# Fitting a nanobody to a DUF86 protein

How can a binder cover a surface where oily side chains lie among charged and polar ones, spread across helices and loops? That is the problem posed by this site on a DUF86 domain-containing protein from Cyanophyceae.

Target sequence: MPSRDWRLRLQDILESISEIEQRTKAMTFEEFAKNQTNIKAVLYDFIIIGEATRNVPKEIQSRYPLIPWRLMAGMRNVATHEYFQVNLSRAC

Starting nanobody (VHH): QWQLVESGGGLVQAGGSLRLSCTASGFPVSDYVIAWYRQTAGNEREWVAFITSSGELKYAKSVKGRFTISRDNAKNTVYLQMNSLKPEDTAVYYCATSEFKMFGMRLTFYWGQGTPVTVSS

Computed backbone of the complex, before any changes:
Amino acid sequence: MPSRDWRLRLQDILESISEIEQRTKAMTFEEFAKNQTNIKAVLYDFIIIGEATRNVPKEIQSRYPLIPWRLMAGMRNVATHEYFQVNLSRAC
Amino acid sequence: QWQLVESGGGLVQAGGSLRLSCTASGFPVSDYVIAWYRQTAGNEREWVAFITSSGELKYAKSVKGRFTISRDNAKNTVYLQMNSLKPEDTAVYYCATSEFKMFGMRLTFYWGQGTPVTVSS
Repeated sequence: MPSRDWRLRLQDILESISEIEQRTKAMTFEEFAKNQTNIKAVLYDFIIIGEATRNVPKEIQSRYPLIPWRLMAGMRNVATHEYFQVNLSRAC
Repeated sequence: QWQLVESGGGLVQAGGSLRLSCTASGFPVSDYVIAWYRQTAGNEREWVAFITSSGELKYAKSVKGRFTISRDNAKNTVYLQMNSLKPEDTAVYYCATSEFKMFGMRLTFYWGQGTPVTVSS
């Protein structure tokens, strides 16, 4: 599938980054880590960023070599692993 | 403190060669993307070549086949070998990297001071 809508994927990335920034800008990591709702919201944003990044063409990524494309593409895997671990511990 | 210092620029005739060096301090060049950019008067900086932490090399179409980027981890230095130079390669050359901190999604860019290259016809 061609990523004909890669501009929309960039917008998805920017919106998810903005949501993370808003949730974290006024607190320390220790304060953030105490609130499960904040953690889950950021994990969800990681999934969006990771999936959207995989749909940005490599030609476009190469125009911005200082953007951490590989790290961003891996965020879905990190978020999925953490989400799976949380659901397993609650499987009663 | 992260710092990058470029060297090796100068005046060279068209068809000649130069090797630019980018020496880093405060971080190992092997762990980050190191990119070469160039800037002509009145224009924005444009990327020229970069090397990733895994060693993948990329070049802008205007320099592919003439420029070679390489890395010496023992000297913490990235090189840009510039061959078959043309007058349009005249620019100030910069090396750059970025540091990403996951908490807060903070991306910081680090630039060297620049090394001027002039290619005369």

Residues are numbered sequentially along each chain, without an antibody numbering scheme. All structures and binding changes here are computed predictions, not laboratory measurements.

## 1. What does S54Q do in CDR2?

The mutant ranks about level with the starting design, so S54 stays. Serine has no steady contact with the target, and the longer glutamine only grazes the target's R70.

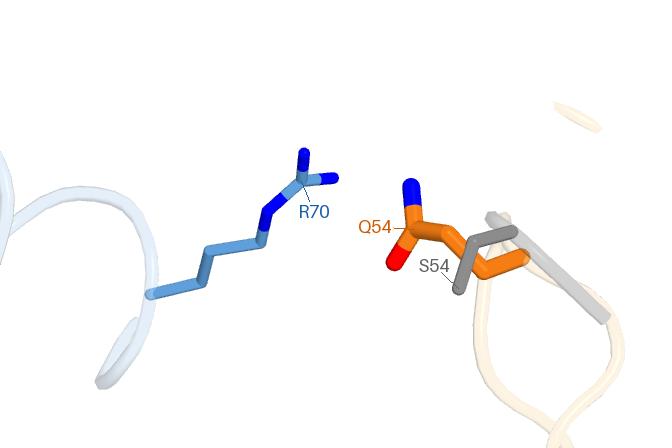
S54Q beside target R70, with the old side chain gray, the new one orange and the target blue. Here and below, any dashes link polar atoms that lie close in one sampled model; a bond that most other predictions lack is treated as absent in the text.

## 2. How does F103T fare in CDR3?

It is disfavored by the calculation and dropped. The phenylalanine rests against target T24, T28, F29 and F32, whereas the threonine mutant cannot be placed reliably. A small polar residue probably cannot replace a ring against this partly aromatic patch.

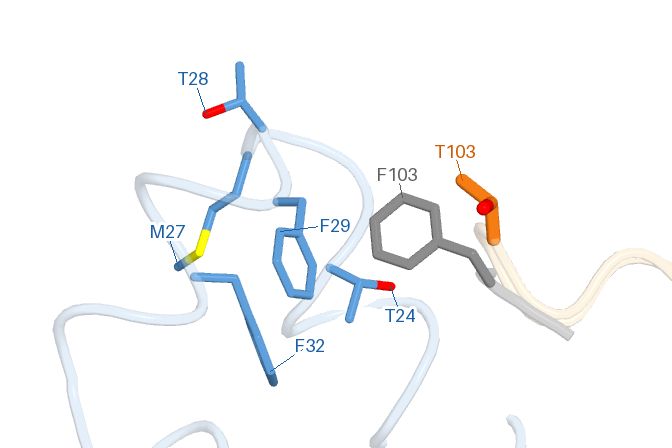
F103T with target T24, M27, T28, F29 and F32.

## 3. What about F103V?

This mutant also ranks worse than the starting design. Its binding geometry is uncertain, but since valine is nonpolar, the result suggests that the patch around target F29 and F32 needs size or flatness as well as oiliness.

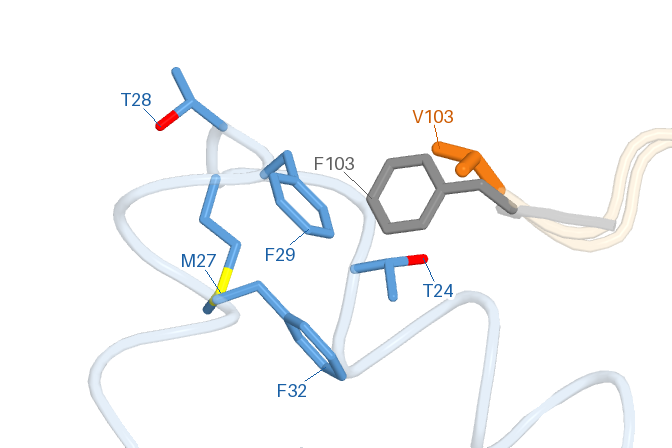
F103V with target T24, M27, T28, F29 and F32.

## 4. Does F50T in CDR2 make a difference?

The prediction hardly moves, and F50 is retained. Threonine touches target P65 as the ring did, although the binder's Y37 loses target L66. An aromatic side chain seems optional here.

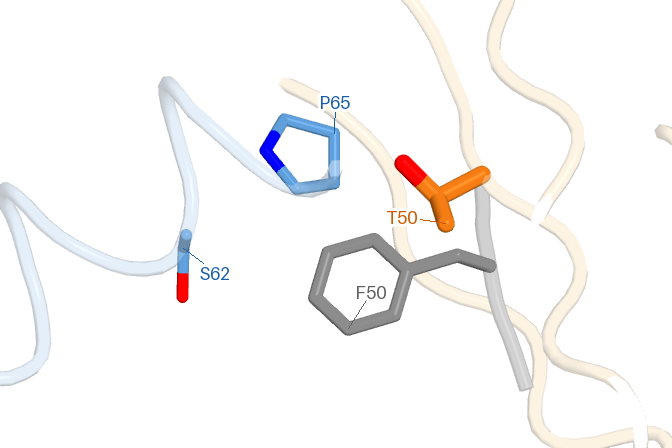
F50T near target S62 and P65.

## 5. What follows from F100L in CDR3?

F100L comes out ahead in the prediction and becomes the best design so far. Leucine keeps the ring's contacts with target P68 and L71 but gives up M75. Elsewhere, binder A96 and W111 reach target L66, while binder W47 loses target R63. The smaller side chain may let the surrounding surface settle closer to L66.

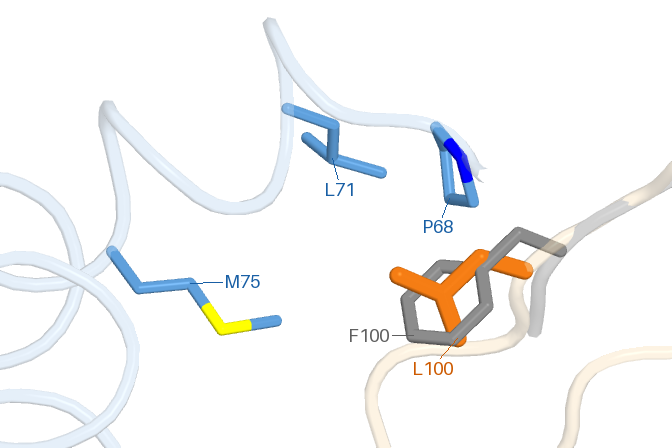
F100L with target P68, L71 and M75.

## 6. How does V33L in CDR1 compare?

It roughly ties with the F100L design and is not kept. Both side chains lie against target P65, so the extra carbon finds no new partner.

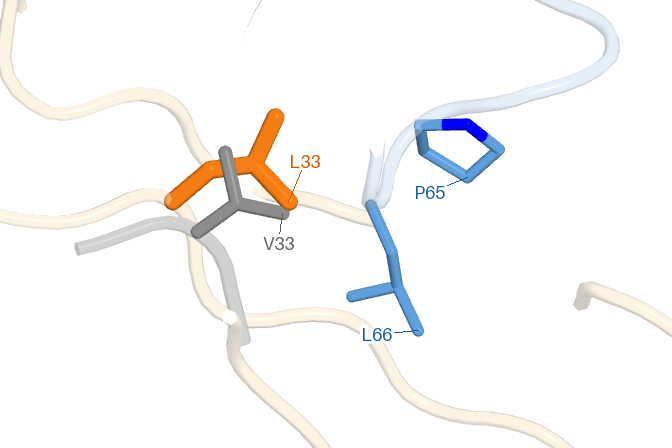
V33L beside target P65 and L66.

## 7. What happens with G104P in CDR3?

The mutation is expected to enhance affinity and is carried forward with F100L. Glycine only brushes target I20, E21 and T24, whereas proline packs against T24 and K25. Binder A35 also meets target P65, and binder R106 meets target E21. Proline adds nonpolar surface and restricts the backbone, either of which could help.

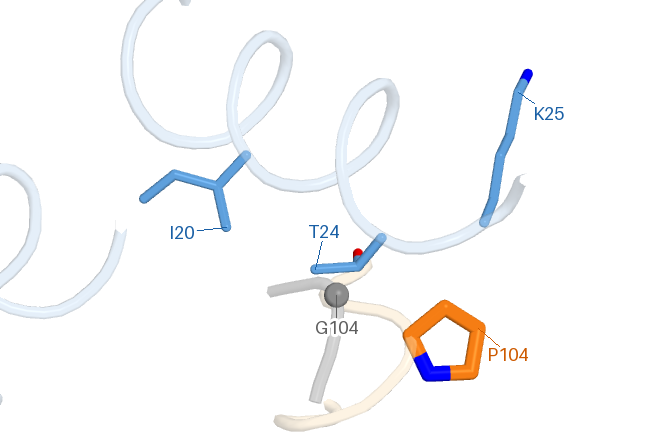
G104P with target I20, T24 and K25.

## 8. Where does S98F in CDR3 rank?

It ranks far worse than the best design so far. Serine sits against target L66 and hydrogen-bonds to its backbone, while the mutant has no dependable modelled position. Phenylalanine lacks the hydroxyl and may be too bulky for the space.

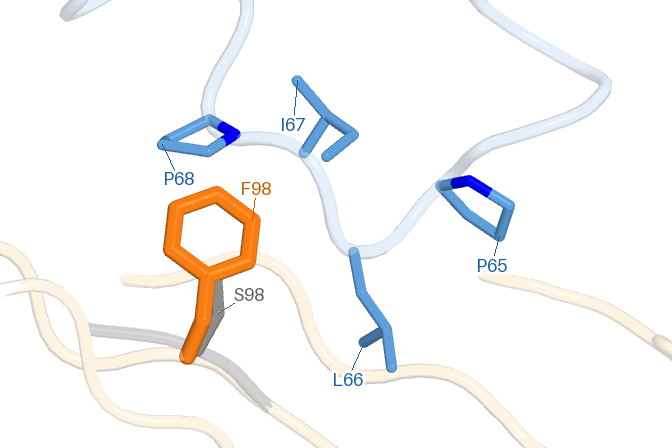
S98F laid onto the earlier design's pose, with target P65, L66, I67 and P68.

## 9. What is the effect of L107F in CDR3?

The mutant underperforms in silico, so L107 stays. The ring keeps leucine's contact with target P68, but binder A35 loses target P65 and binder M105 loses target M75. The added bulk may shift the packing elsewhere.

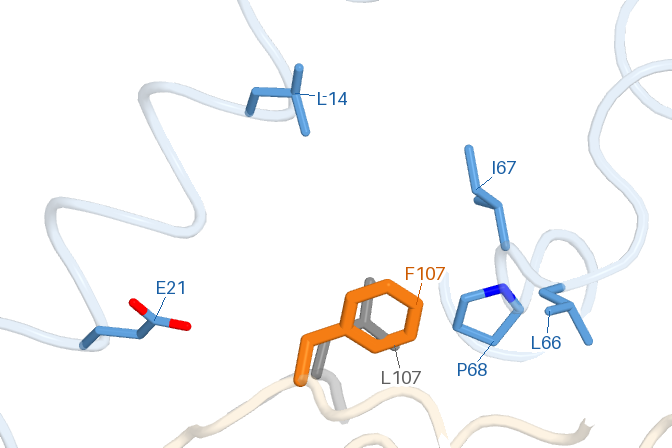
L107F with target L14, E21, L66, I67 and P68.

## 10. And S98K?

It is strongly disfavored by the calculation. Lysine touches target L66 and P68 but lacks serine's hydrogen bond. Binder A35 moves from target P65 to L66, while binder A96 and L100 lose target L66 and P68, respectively. Crowding and the missing bond could explain both S98 mutants, with charge in oily surroundings a possible further cost here.

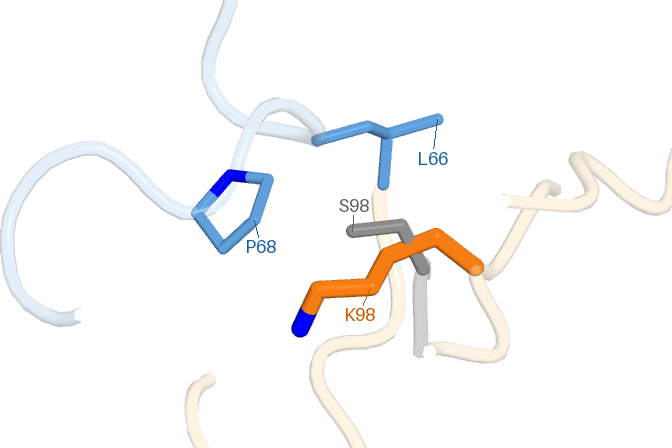
S98K beside target L66 and P68.

## 11. What does F103S do?

It comes out far behind the best design so far in the prediction. Without the ring that covers target T24, T28, F29 and F32, no trustworthy arrangement emerges. As with threonine and valine, the likely cause is too little side chain to fill the patch.

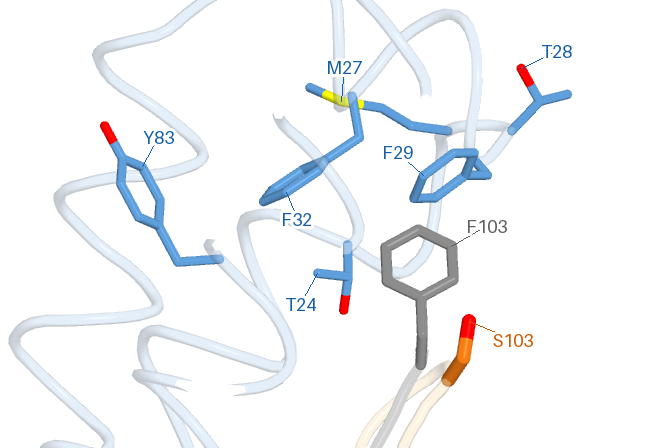
F103S with target T24, M27, T28, F29, F32 and Y83.

## 12. How does the design respond to M105P in CDR3?

The mutant outperforms the best design so far by a wide margin in silico, and M105P joins F100L and G104P. Methionine contacts target I17, I20, F46 and M75, and its backbone hydrogen-bonds to T24. Proline keeps only I20 and F46.

Elsewhere, binder L100 gains target M72 and M75, and binder V33 gains target L66. Binder A35, M102 and P104 lose target P65, F46 and T24, respectively. These exchanges do not by themselves explain so large a gain. Two consecutive prolines may hold the loop in a shape that suits the site.

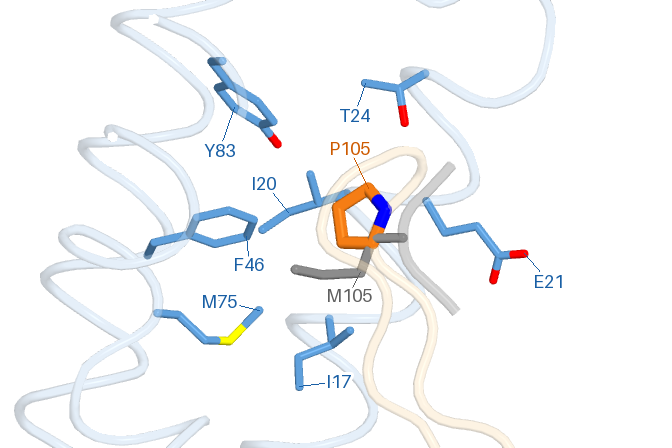
M105P with target I17, I20, E21, T24, F46, M75 and Y83.

## 13. What comes of F103Y?

Predicted affinity is essentially unchanged, and F103 remains. Tyrosine preserves the packing against target T24, T28, F29, F32 and Y83 and adds hydrogen bonds to the backbone of T24 and M27. The ring seems to be what matters, and the new bonds may merely repay the cost of taking the hydroxyl out of water.

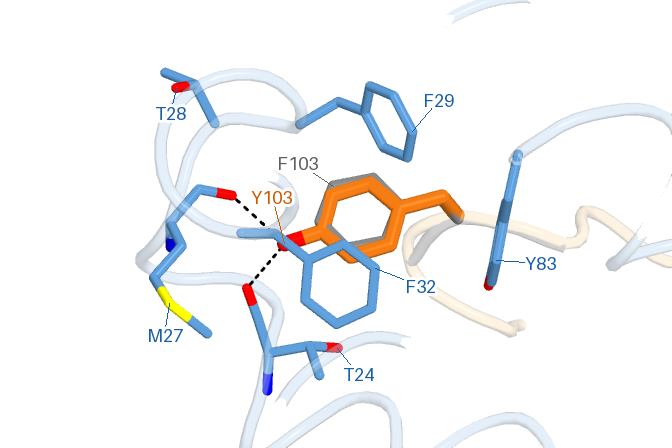
F103Y with target T24, M27, T28, F29, F32 and Y83.

## 14. How does L100R turn out?

It is expected to reduce affinity sharply and is discarded. Leucine nestles among target P68, L71, M72 and M75, but the arginine mutant finds no convincing fit. This nonpolar patch, which accommodates both leucine and phenylalanine, probably cannot satisfy a long, charged side chain.

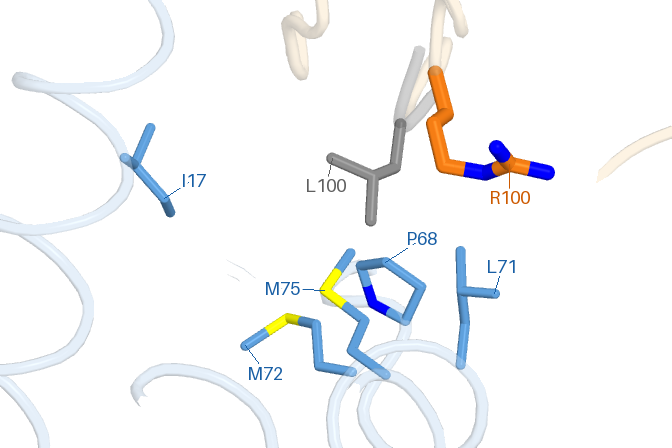
L100R with target I17, P68, L71, M72 and M75.

## 15. Does T97V in CDR3 change anything?

The calculation shows no clear preference, so T97 stays. Either residue only skims target L66. A salt bridge appears between binder E44 and target R7, and binder V33 loses target L66, with little net effect.

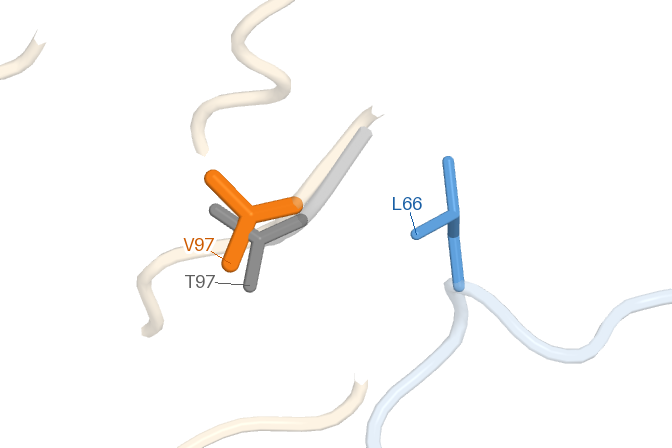
T97V near target L66.

## 16. Where does L57I in CDR2 leave the design?

It ranks about the same and is not adopted. Neither leucine nor isoleucine makes a lasting contact with the target, which probably explains the neutral result.

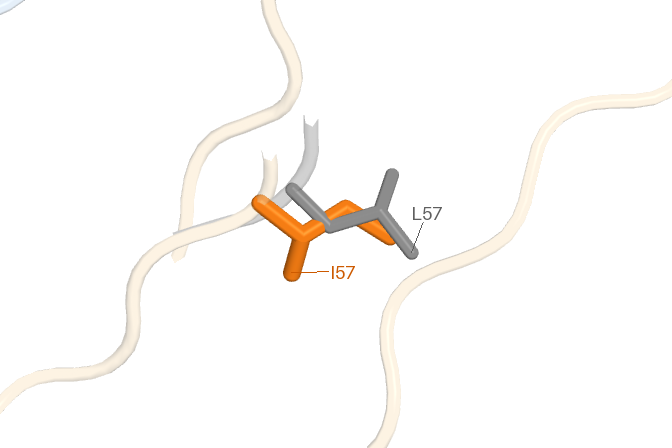
L57I, with no target residue close enough to be drawn.

## Which design ranks best overall?

The design carrying F100L, G104P and M105P does. It ranks far better than the starting nanobody, and its interface is predicted with confidence.

Final sequence: QWQLVESGGGLVQAGGSLRLSCTASGFPVSDYVIAWYRQTAGNEREWVAFITSSGELKYAKSVKGRFTISRDNAKNTVYLQMNSLKPEDTAVYYCATSELKMFPPRLTFYWGQGTPVTVSS

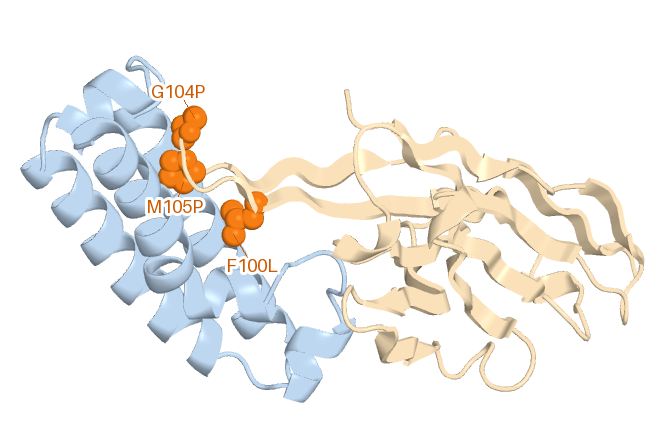
The whole final complex, with the target pale blue, the binder pale orange and the side chains changed by F100L, G104P and M105P as orange spheres.

## What does this target want from a binder?

The predictions favor a largely nonpolar CDR3. Binder position 103 needs an aromatic ring, phenylalanine or tyrosine, against target F29, F32 and Y83. At 100, leucine is preferred to phenylalanine for the patch formed by target P68, L71, M72 and M75. Prolines are favored at 104 and 105, beside the target stretch from I20 to K25, perhaps because they stiffen the loop. At 98, the choice is a small serine that hydrogen-bonds to the backbone of target L66.

Other modelled contacts are untested by mutation. Binder M102 lies along the target helix from L71 to E82, and its backbone hydrogen-bonds to target Y83. Binder R106 forms a salt bridge with target E21, and binder Y37, W47, A96, F109 and W111 surround the target loop at P65 and L66.

The predictions argue against small residues at binder position 103, bulky ones at 98, arginine at 100 and phenylalanine at 107. The substitutions tried at 33, 50, 54, 57 and 97 make little computed difference.